The target is a DUF2889 domain-containing protein from Syntrophomonadaceae.

Target sequence: MYEKSEKYVVKVLPHKGYEVIGYWQDDIHRLKSRIVFEYKTNKIIAAEVEAEKTPFPICTQGIQSIKNLIGKQVSPGFYNVVKANVMNKDGCIHVGELVLGSVKAAIQAASREMPEWVEEEDYKARWAVFSSIYKDKCIFFAQPDAETKALQMLHECGKNKGE

Starting minibinder: GLSKEEKKRLKEMREANNVAVNIMKELKKKMLEEGGGEEEKERLKNLATKLFTMISEHFGDSDEIEDSLDYSLKLVDDDQ

Predicted structure:
């Protein structure tokens, strides 16, 4: 039996951005990443990986390639930046997967949180694009009032969490 | 050619892309009307990057998405 798991935990860092802790694990790998994305610019301002288990000793050199991403802006085409800096002969493909998974997790978490320090118009713009992407992809987003109901839910969640 | 599913996905990408471009046009117009400065331009450029990053993460990389981002960045920099 083969088992593989990936897990991502996103924390909002007030007035700074999103910290993503990523886990990549199977029978011969156990990797943990920490990547911090600056909210204003989408830049990576911290990036590190710890290896608890790797199949070969040289893999501990490959995981250090994640540091090449510090200062890089997450923007369209970012997969090619990850390939060039991490998913190559001097790096590790699984670290690249952790980076890409962390980007996706940060984007999803940003759609679920509305901290008081985020501009309301920016948040509404992101939700409008998000709603367009998922329109008619699930029963909730197919409803004519889905955006209004989603924003009401997020407002209530923010109050309850003590934002 | 493209399959029916691939054509549908491409149309959906273009619709999301257009939503983001139109948002940037509206925000640029508001900035000009309210006298926004360099700080507001920087904010709008960063917002454009975030919007098109969302589209690219869902649909994959595309020259059309990158071109629309470039258009939006130039739009924000334009004093008209």
């Amino acid at each position: 039996m083969y088992e593989k798991s990936e897990k991502y935990v996103v924390k909002v860092l007030p007035h700074k951005g999103y910290e993503v802790i990523g886990y990549w694990q199977d029978d011969i790998h156990r990797l943990k990443s920490r990547i911090v994305f600056e909210y204003k610019t989408n830049k990576i301002i911290a990036a590190e990986v710890e290896a608890e288990k790797t199949p070969f000793p040289i893999c501990t050199q490959g995981i250090q390639s994640i540091k090449n991403l510090i200062g890089k802006q997450v923007s369209p085409g970012f997969y090619n930046v990850v390939k060039a800096n991490v998913m190559n002969k001097d790096g590790c493909i699984h670290v690249g997967e952790l980076v890409l998974g962390s980007v996706k997790a940060a984007i999803q978490a940003a759609s679920r949180e509305m901290p008081e320090w985020v501009e309301e118009e920016d948040y509404k713009a992101r939700w409008a694009v998000f709603s367009s992407i998922y329109k008619d992809k699930c029963i909730f987003f197919a409803q004519p009032d889905a955006e209004t109901k989603a924003l009401q839910m997020l407002h209530e969640c923010g109050k309850n969490k003590g934002e | 050619g493209l399959s029916k599913e691939e054509k549908k996905r491409l149309k959906e990408m273009r619709e999301a892309n257009n939503v983001a471009v139109n948002i940037m046009k509206e925000l640029k117009k508001k900035m000009l009307e309210e006298g926004g400065g360099e700080e507001e331009k920087e904010r709008l450029k960063n917002l454009a990057t975030k919007l098109f990053t969302m589209i690219s993460e869902h649909f994959g990389d595309s020259d059309e998405i990158e071109d629309s981002l470039d258009y939006s960045l130039k739009l924000v920099d334009d004093d008209q």

Every structure and binding outcome here is computed, not measured.

## Step 1: N22E/L27Q/E66D

N22E/L27Q/E66D is predicted to be affinity-neutral, so the starting design remains the baseline, the best design so far. All three sites are peripheral. In binder helix 1, position 22 has no stable contact and position 27 only grazes target Glu121, before and after. In helix 3, the shorter Asp66 still brushes target Pro76.

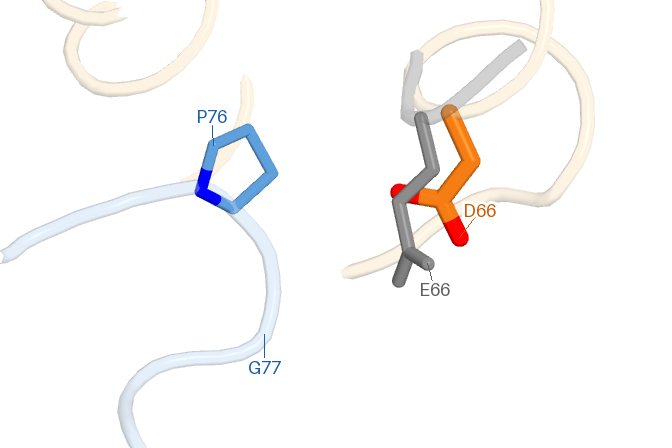
E66D beside target Pro76 and Gly77, with the old side chain gray, the new one orange and target residues blue. Dashes in these pictures mark polar contacts in a single prediction; the text goes by what most predictions agree on, which may be fewer bonds.

## Step 2: E12S/E15I/L47H

Once E12S/E15I/L47H is made, the binder is expected to grip more loosely than the baseline, which stays. Helix 1 loses the salt bridge from Glu12 to target Lys137, and position 15 loses a marginal contact. In helix 2, His47 hydrogen-bonds to target Asp122 but gives up leucine's packing against Ala125. The lost charge pair or the lost nonpolar contact could be responsible.

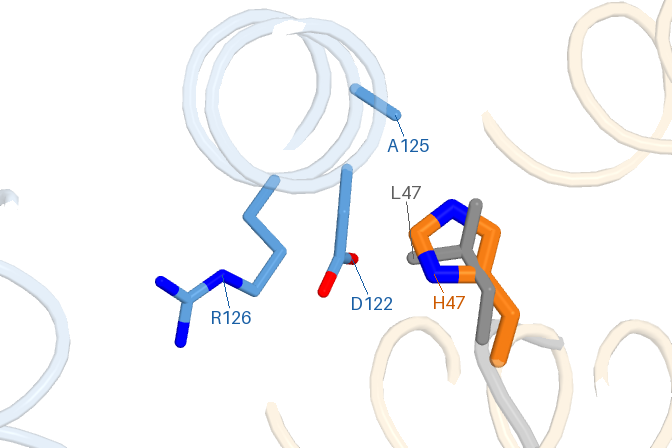
L47H with target Asp122, Ala125 and Arg126.

## Step 3: K50Y/M54K/I65F

K50Y/M54K/I65F is flagged as probably far looser than the baseline and is dropped. Binder Tyr50 trades lysine's hydrogen bond to the target's Tyr39 backbone for one to the Ile107 backbone, and Phe65 largely loses target Pro76. Binder Met54 lies against target Arg126, Val129 and Phe130, whereas Lys54 sits among Ile107, Phe130, Ile133 and Tyr134. Despite a hydrogen bond to Tyr134, a charge in such nonpolar surroundings is plausibly costly.

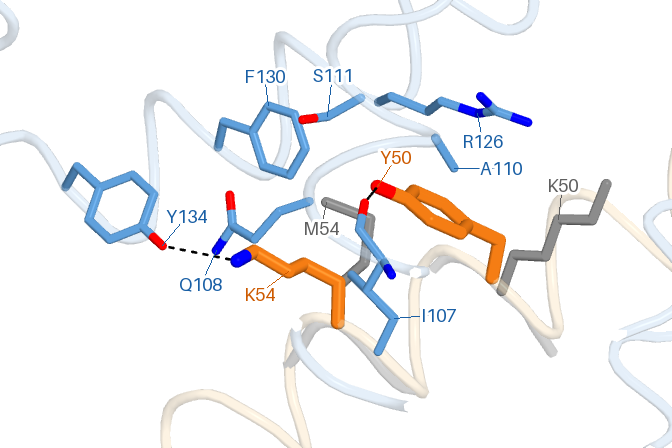
M54K and K50Y with target Ile107, Arg126, Phe130 and Tyr134.

## Step 4: T49I/E66D

With T49I/E66D, the modelled complex seems just as tightly bound, and the baseline holds. Binder position 49 rests on target Gln73 and Ser75 as either residue, suggesting that its hydroxyl is dispensable. Binder Asp66 stays marginal, while Asn46 gains a hydrogen bond and Thr53 loses one.

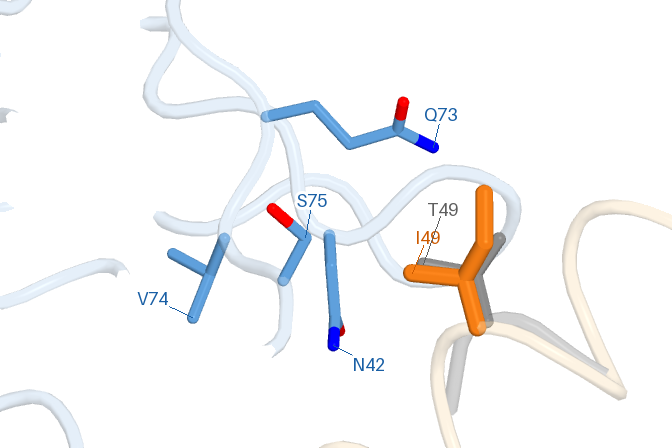
T49I with target Asn42, Gln73, Val74 and Ser75.

## Step 5: S56A/D61P/L69Y

Predicted affinity after S56A/D61P/L69Y stands level with the baseline, so none is kept. Binder Ala56 meets target Pro76 as serine does. In the binder's loop, Pro61 forfeits aspartate's hydrogen bond to the target's Gly77 backbone, while Tyr69 in helix 3 covers target Ser75 as well as Pro76. These effects may be small or may cancel.

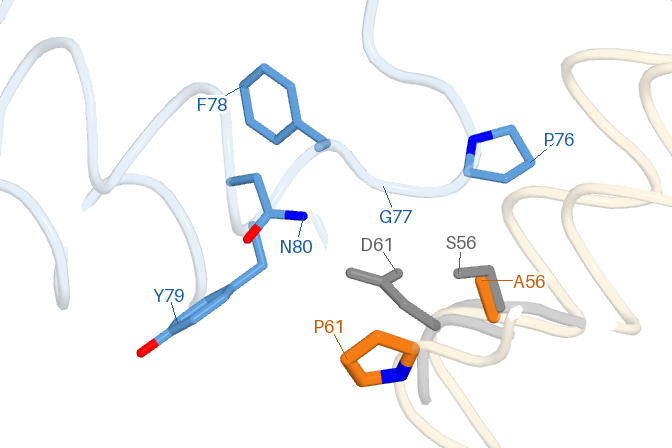
D61P and S56A beside target Pro76 through Asn80.

## Step 6: A16Y/R43V/L51S

A16Y/R43V/L51S sharply reduces predicted binding and is discarded. The variant cannot be placed reliably, so only the old contacts offer clues. Binder Leu51 lies against target Ala125, Arg126 and Val129, a surface that small, polar serine would cover poorly. Val43 cannot keep arginine's salt bridge to target Asp122, and Tyr16 adds bulk near target Ser132.

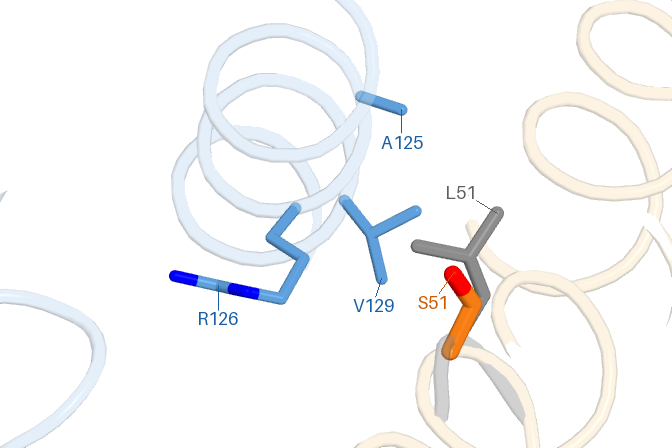
L51S laid onto the earlier design's pose, with target Ala125, Arg126 and Val129.

## Step 7: V19T/R43H

V19T/R43H is computed to be an affinity-neutral change, leaving the baseline in place. Binder position 19 shifts from target Val129 to Ala128 and Ser132. His43 loses the salt bridge to target Asp122, but binder Lys50 takes it up, which may compensate.

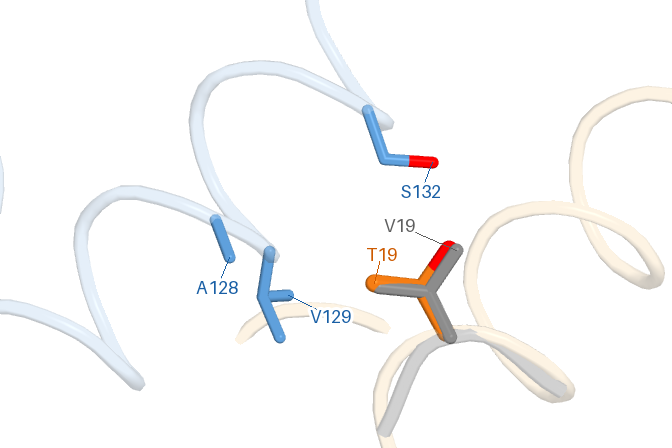
V19T with target Ala128, Val129 and Ser132.

## Step 8: L51P/E66P

Once L51P/E66P is made, the predicted grip is far looser than the baseline's, and both replacements are dropped. No dependable bound structure emerges. Proline lacks the amide hydrogen that helical bonding needs, so binder helices 2 and 3 may be distorted. Leu51, which covers target Ala125, Arg126 and Val129, is also gone again.

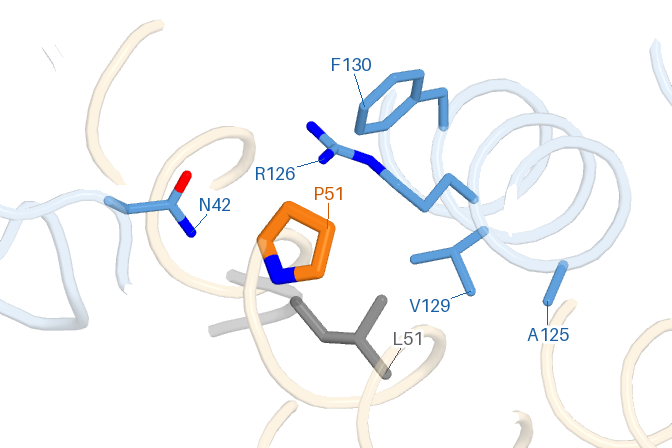
L51P with target Ala125, Arg126, Val129 and Phe130.

## Step 9: K50P/I55W

The prediction flags K50P/I55W as much looser than the baseline, which stands. The binding geometry is uncertain. Pro50 removes the lysine that reaches target Tyr39 and Lys40 and may bend helix 2, while tryptophan may be too large where binder Ile55 meets target Val129.

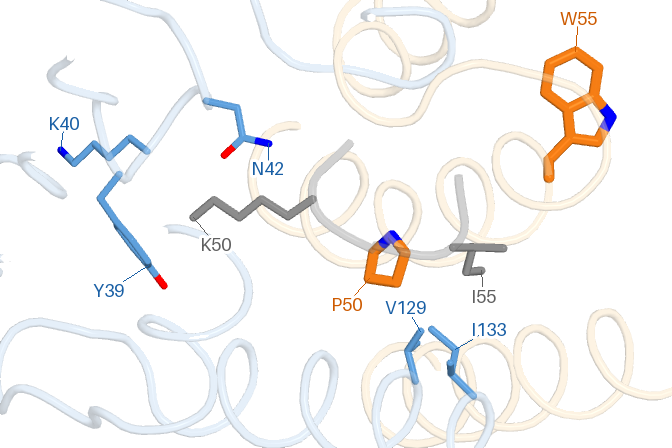
K50P and I55W laid onto the earlier design's pose, with target Tyr39, Lys40, Val129 and Ile133.

## Step 10: E57D/F59D/L69N

With E57D/F59D/L69N, the computed complex seems far more loosely bound, so nothing carries forward. Its arrangement is unresolved. In the baseline, binder Glu57 lies on target Ile107, Phe59 grazes target Ile133, and Leu69 rests on target Pro76. Shorter or more polar side chains probably suit these nonpolar partners poorly.

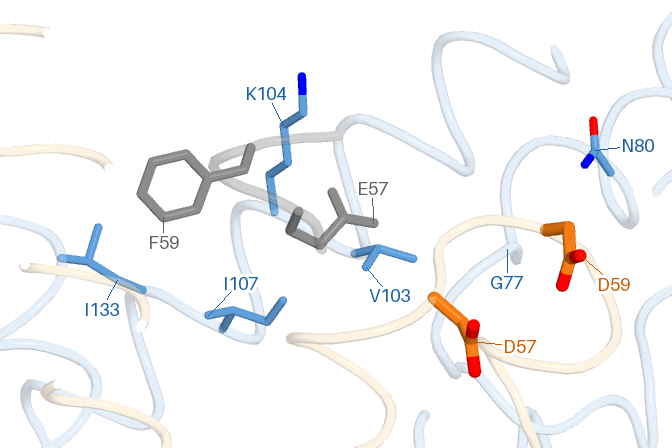
E57D and F59D laid onto the earlier design's pose, with target Val103, Lys104, Ile107 and Ile133.

## Step 11: I23V/M54V

Modelled affinity after I23V/M54V is about level with the baseline, which is retained. Binder Val23 still reaches target Ala125, and Val54 keeps target Val129 and Phe130 while losing Arg126. Compared with step 3, this suggests that nonpolar character matters more than length at position 54.

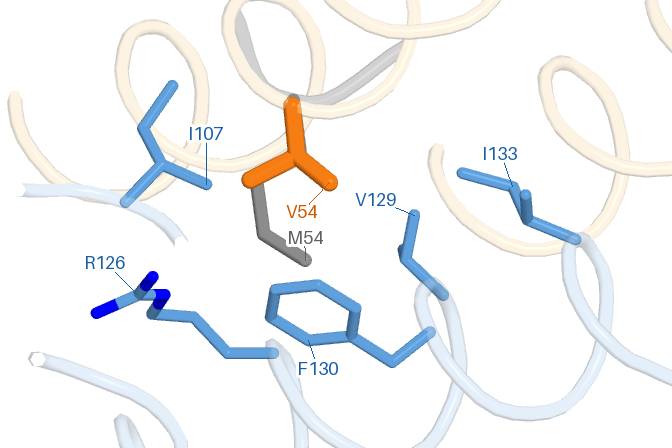
M54V with target Arg126, Val129 and Phe130.

## Step 12: K50F/F52T

K50F/F52T leaves predicted binding essentially as it was and is not adopted. Binder Phe50 gives up the hydrogen bond to target Tyr39 but lies against Asn42, Ala110 and Arg126. Binder Thr52 engages target Pro76 more fully than phenylalanine does. Lysine therefore appears replaceable at position 50.

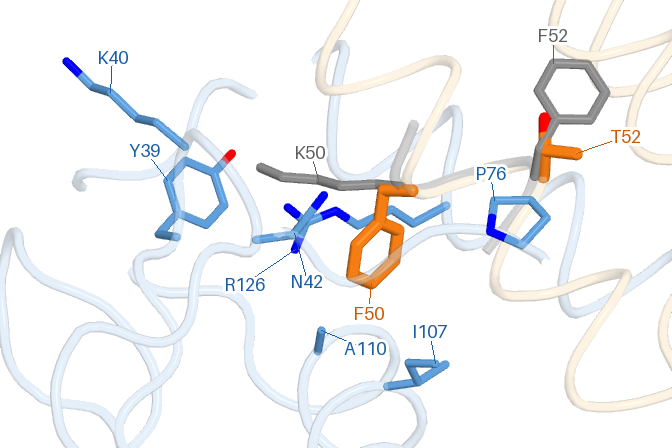
K50F and F52T with target Tyr39, Asn42, Pro76, Ala110 and Arg126.

## Step 13: A16H/S56Y/F59Y

A16H/S56Y/F59Y is predicted to enhance affinity and becomes the new baseline. Where binder Ser56 meets only target Pro76, Tyr56 extends along that loop and hydrogen-bonds to the backbone of Gly77, Phe78 and Tyr79. Tyrosine suits such a site, offering both a broad ring and a polar tip.

In helix 1, His16 replaces alanine's glancing contact with hydrogen bonds to target Ser132 and Asp136 and packing against Ile133. Binder Tyr59 leans on target Lys137, although Glu12 loses its salt bridge there. Filling underused space probably explains the gain, but no single replacement can be credited.

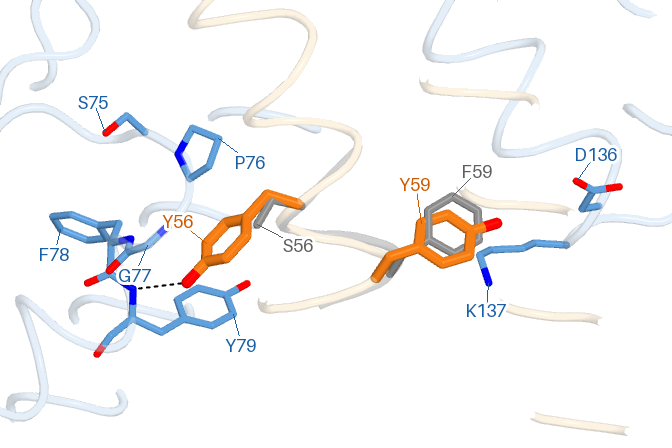
S56Y and F59Y with target Ser75 through Tyr79, Asp136 and Lys137.

## Step 14: K50Q/I55M

Once K50Q/I55M is made, the binder is expected to hold far more loosely than the new baseline, so the pair is rejected. Binder Gln50 keeps the hydrogen bond to target Tyr39 and adds others to Lys40 and Arg126. Binder Met55 keeps target Val129 and also reaches Ile133. These contacts do not explain the large loss.

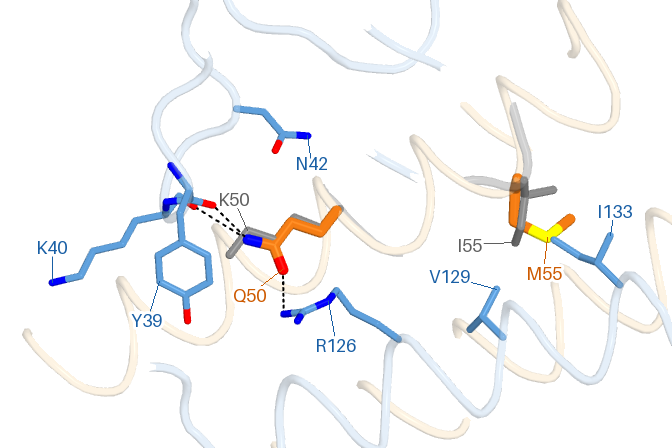
K50Q and I55M with target Tyr39, Lys40, Arg126, Val129 and Ile133.

## Step 15: K50I/I55K

K50I/I55K is flagged as probably looser than the baseline and is set aside. Binder Ile50 loses the hydrogen bond to target Tyr39 and shifts toward Thr41 and Asn42. Lys55 brings a charge against nonpolar target Val129 and Ile133. Losing Ile55 may be the common cost in steps 9, 14 and 15, but position 50 changes each time too.

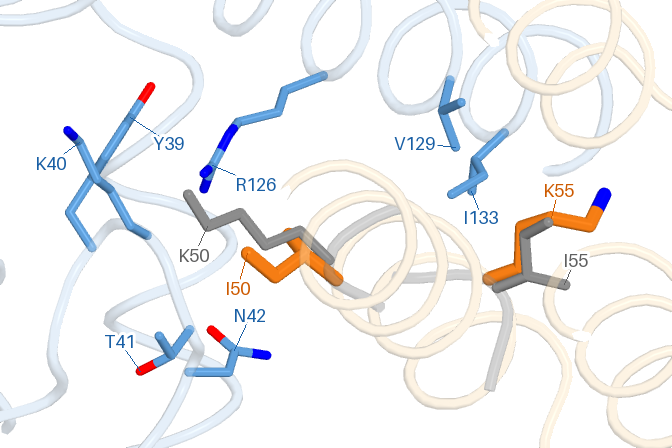
K50I and I55K with target Tyr39, Thr41, Asn42, Arg126, Val129 and Ile133.

## Step 16: E57L/H58F

With E57L/H58F, the modelled complex seems more tightly bound, and both replacements join the baseline. Binder position 57 moves from target Lys104 and Ile107 to Val103, with its backbone hydrogen-bonding to target Tyr79. Binder Phe58 keeps histidine's contacts with target Ile133 and Tyr134 but leaves Lys137, which regains its salt bridge with binder Glu12. A better nonpolar match is the likely benefit, though neither replacement is tested alone.

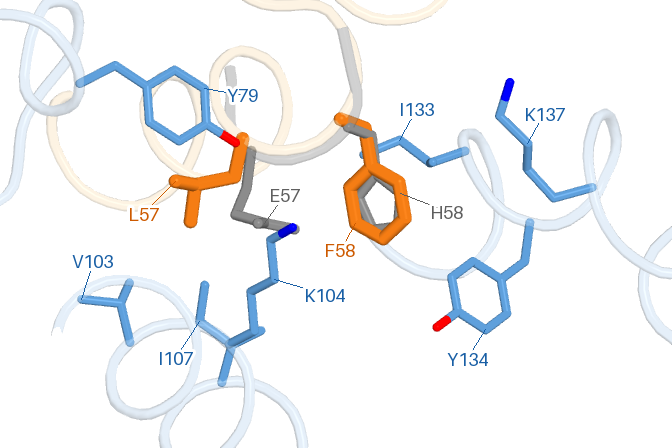
E57L and H58F with target Tyr79, Val103, Ile107, Ile133 and Tyr134.

## What the target asks of a binder

The best design carries A16H/S56Y/E57L/H58F/F59Y, from steps 13 and 16. It is predicted to bind far better than the start, and its interface is modelled with confidence.

Final sequence: GLSKEEKKRLKEMREHNNVAVNIMKELKKKMLEEGGGEEEKERLKNLATKLFTMIYLFYGDSDEIEDSLDYSLKLVDDDQ

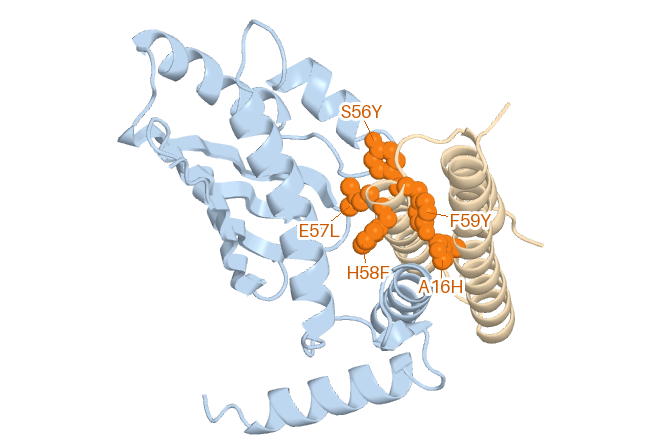
The final complex, with the target pale blue, the binder pale orange and side chains that differ from the start as orange spheres.

The predictions favor an interface carried by binder helix 2, with nonpolar side chains at 47, 51, 54, 55 and 58 facing the target helix from Ala125 to Tyr134, and Leu57 against target Val103. Valine is tolerated at binder position 54, whereas every variant that replaces Leu51 or Ile55 fares worse.

Around this core, they favor rings that can both pack and hydrogen-bond: binder Tyr56 along the target's Pro76 to Tyr79 stretch and His16 beside target Ser132 and Asp136, together with Tyr59 against target Lys137. Binder positions 22, 27, 49 and 61 accept the replacements tried, without benefit.

The predictions argue against proline within the binder's helices, lysine at 54 or 55, and small polar residues in place of large nonpolar ones at 51, 59 and 69. Because every step combines replacements, each of these preferences remains an inference.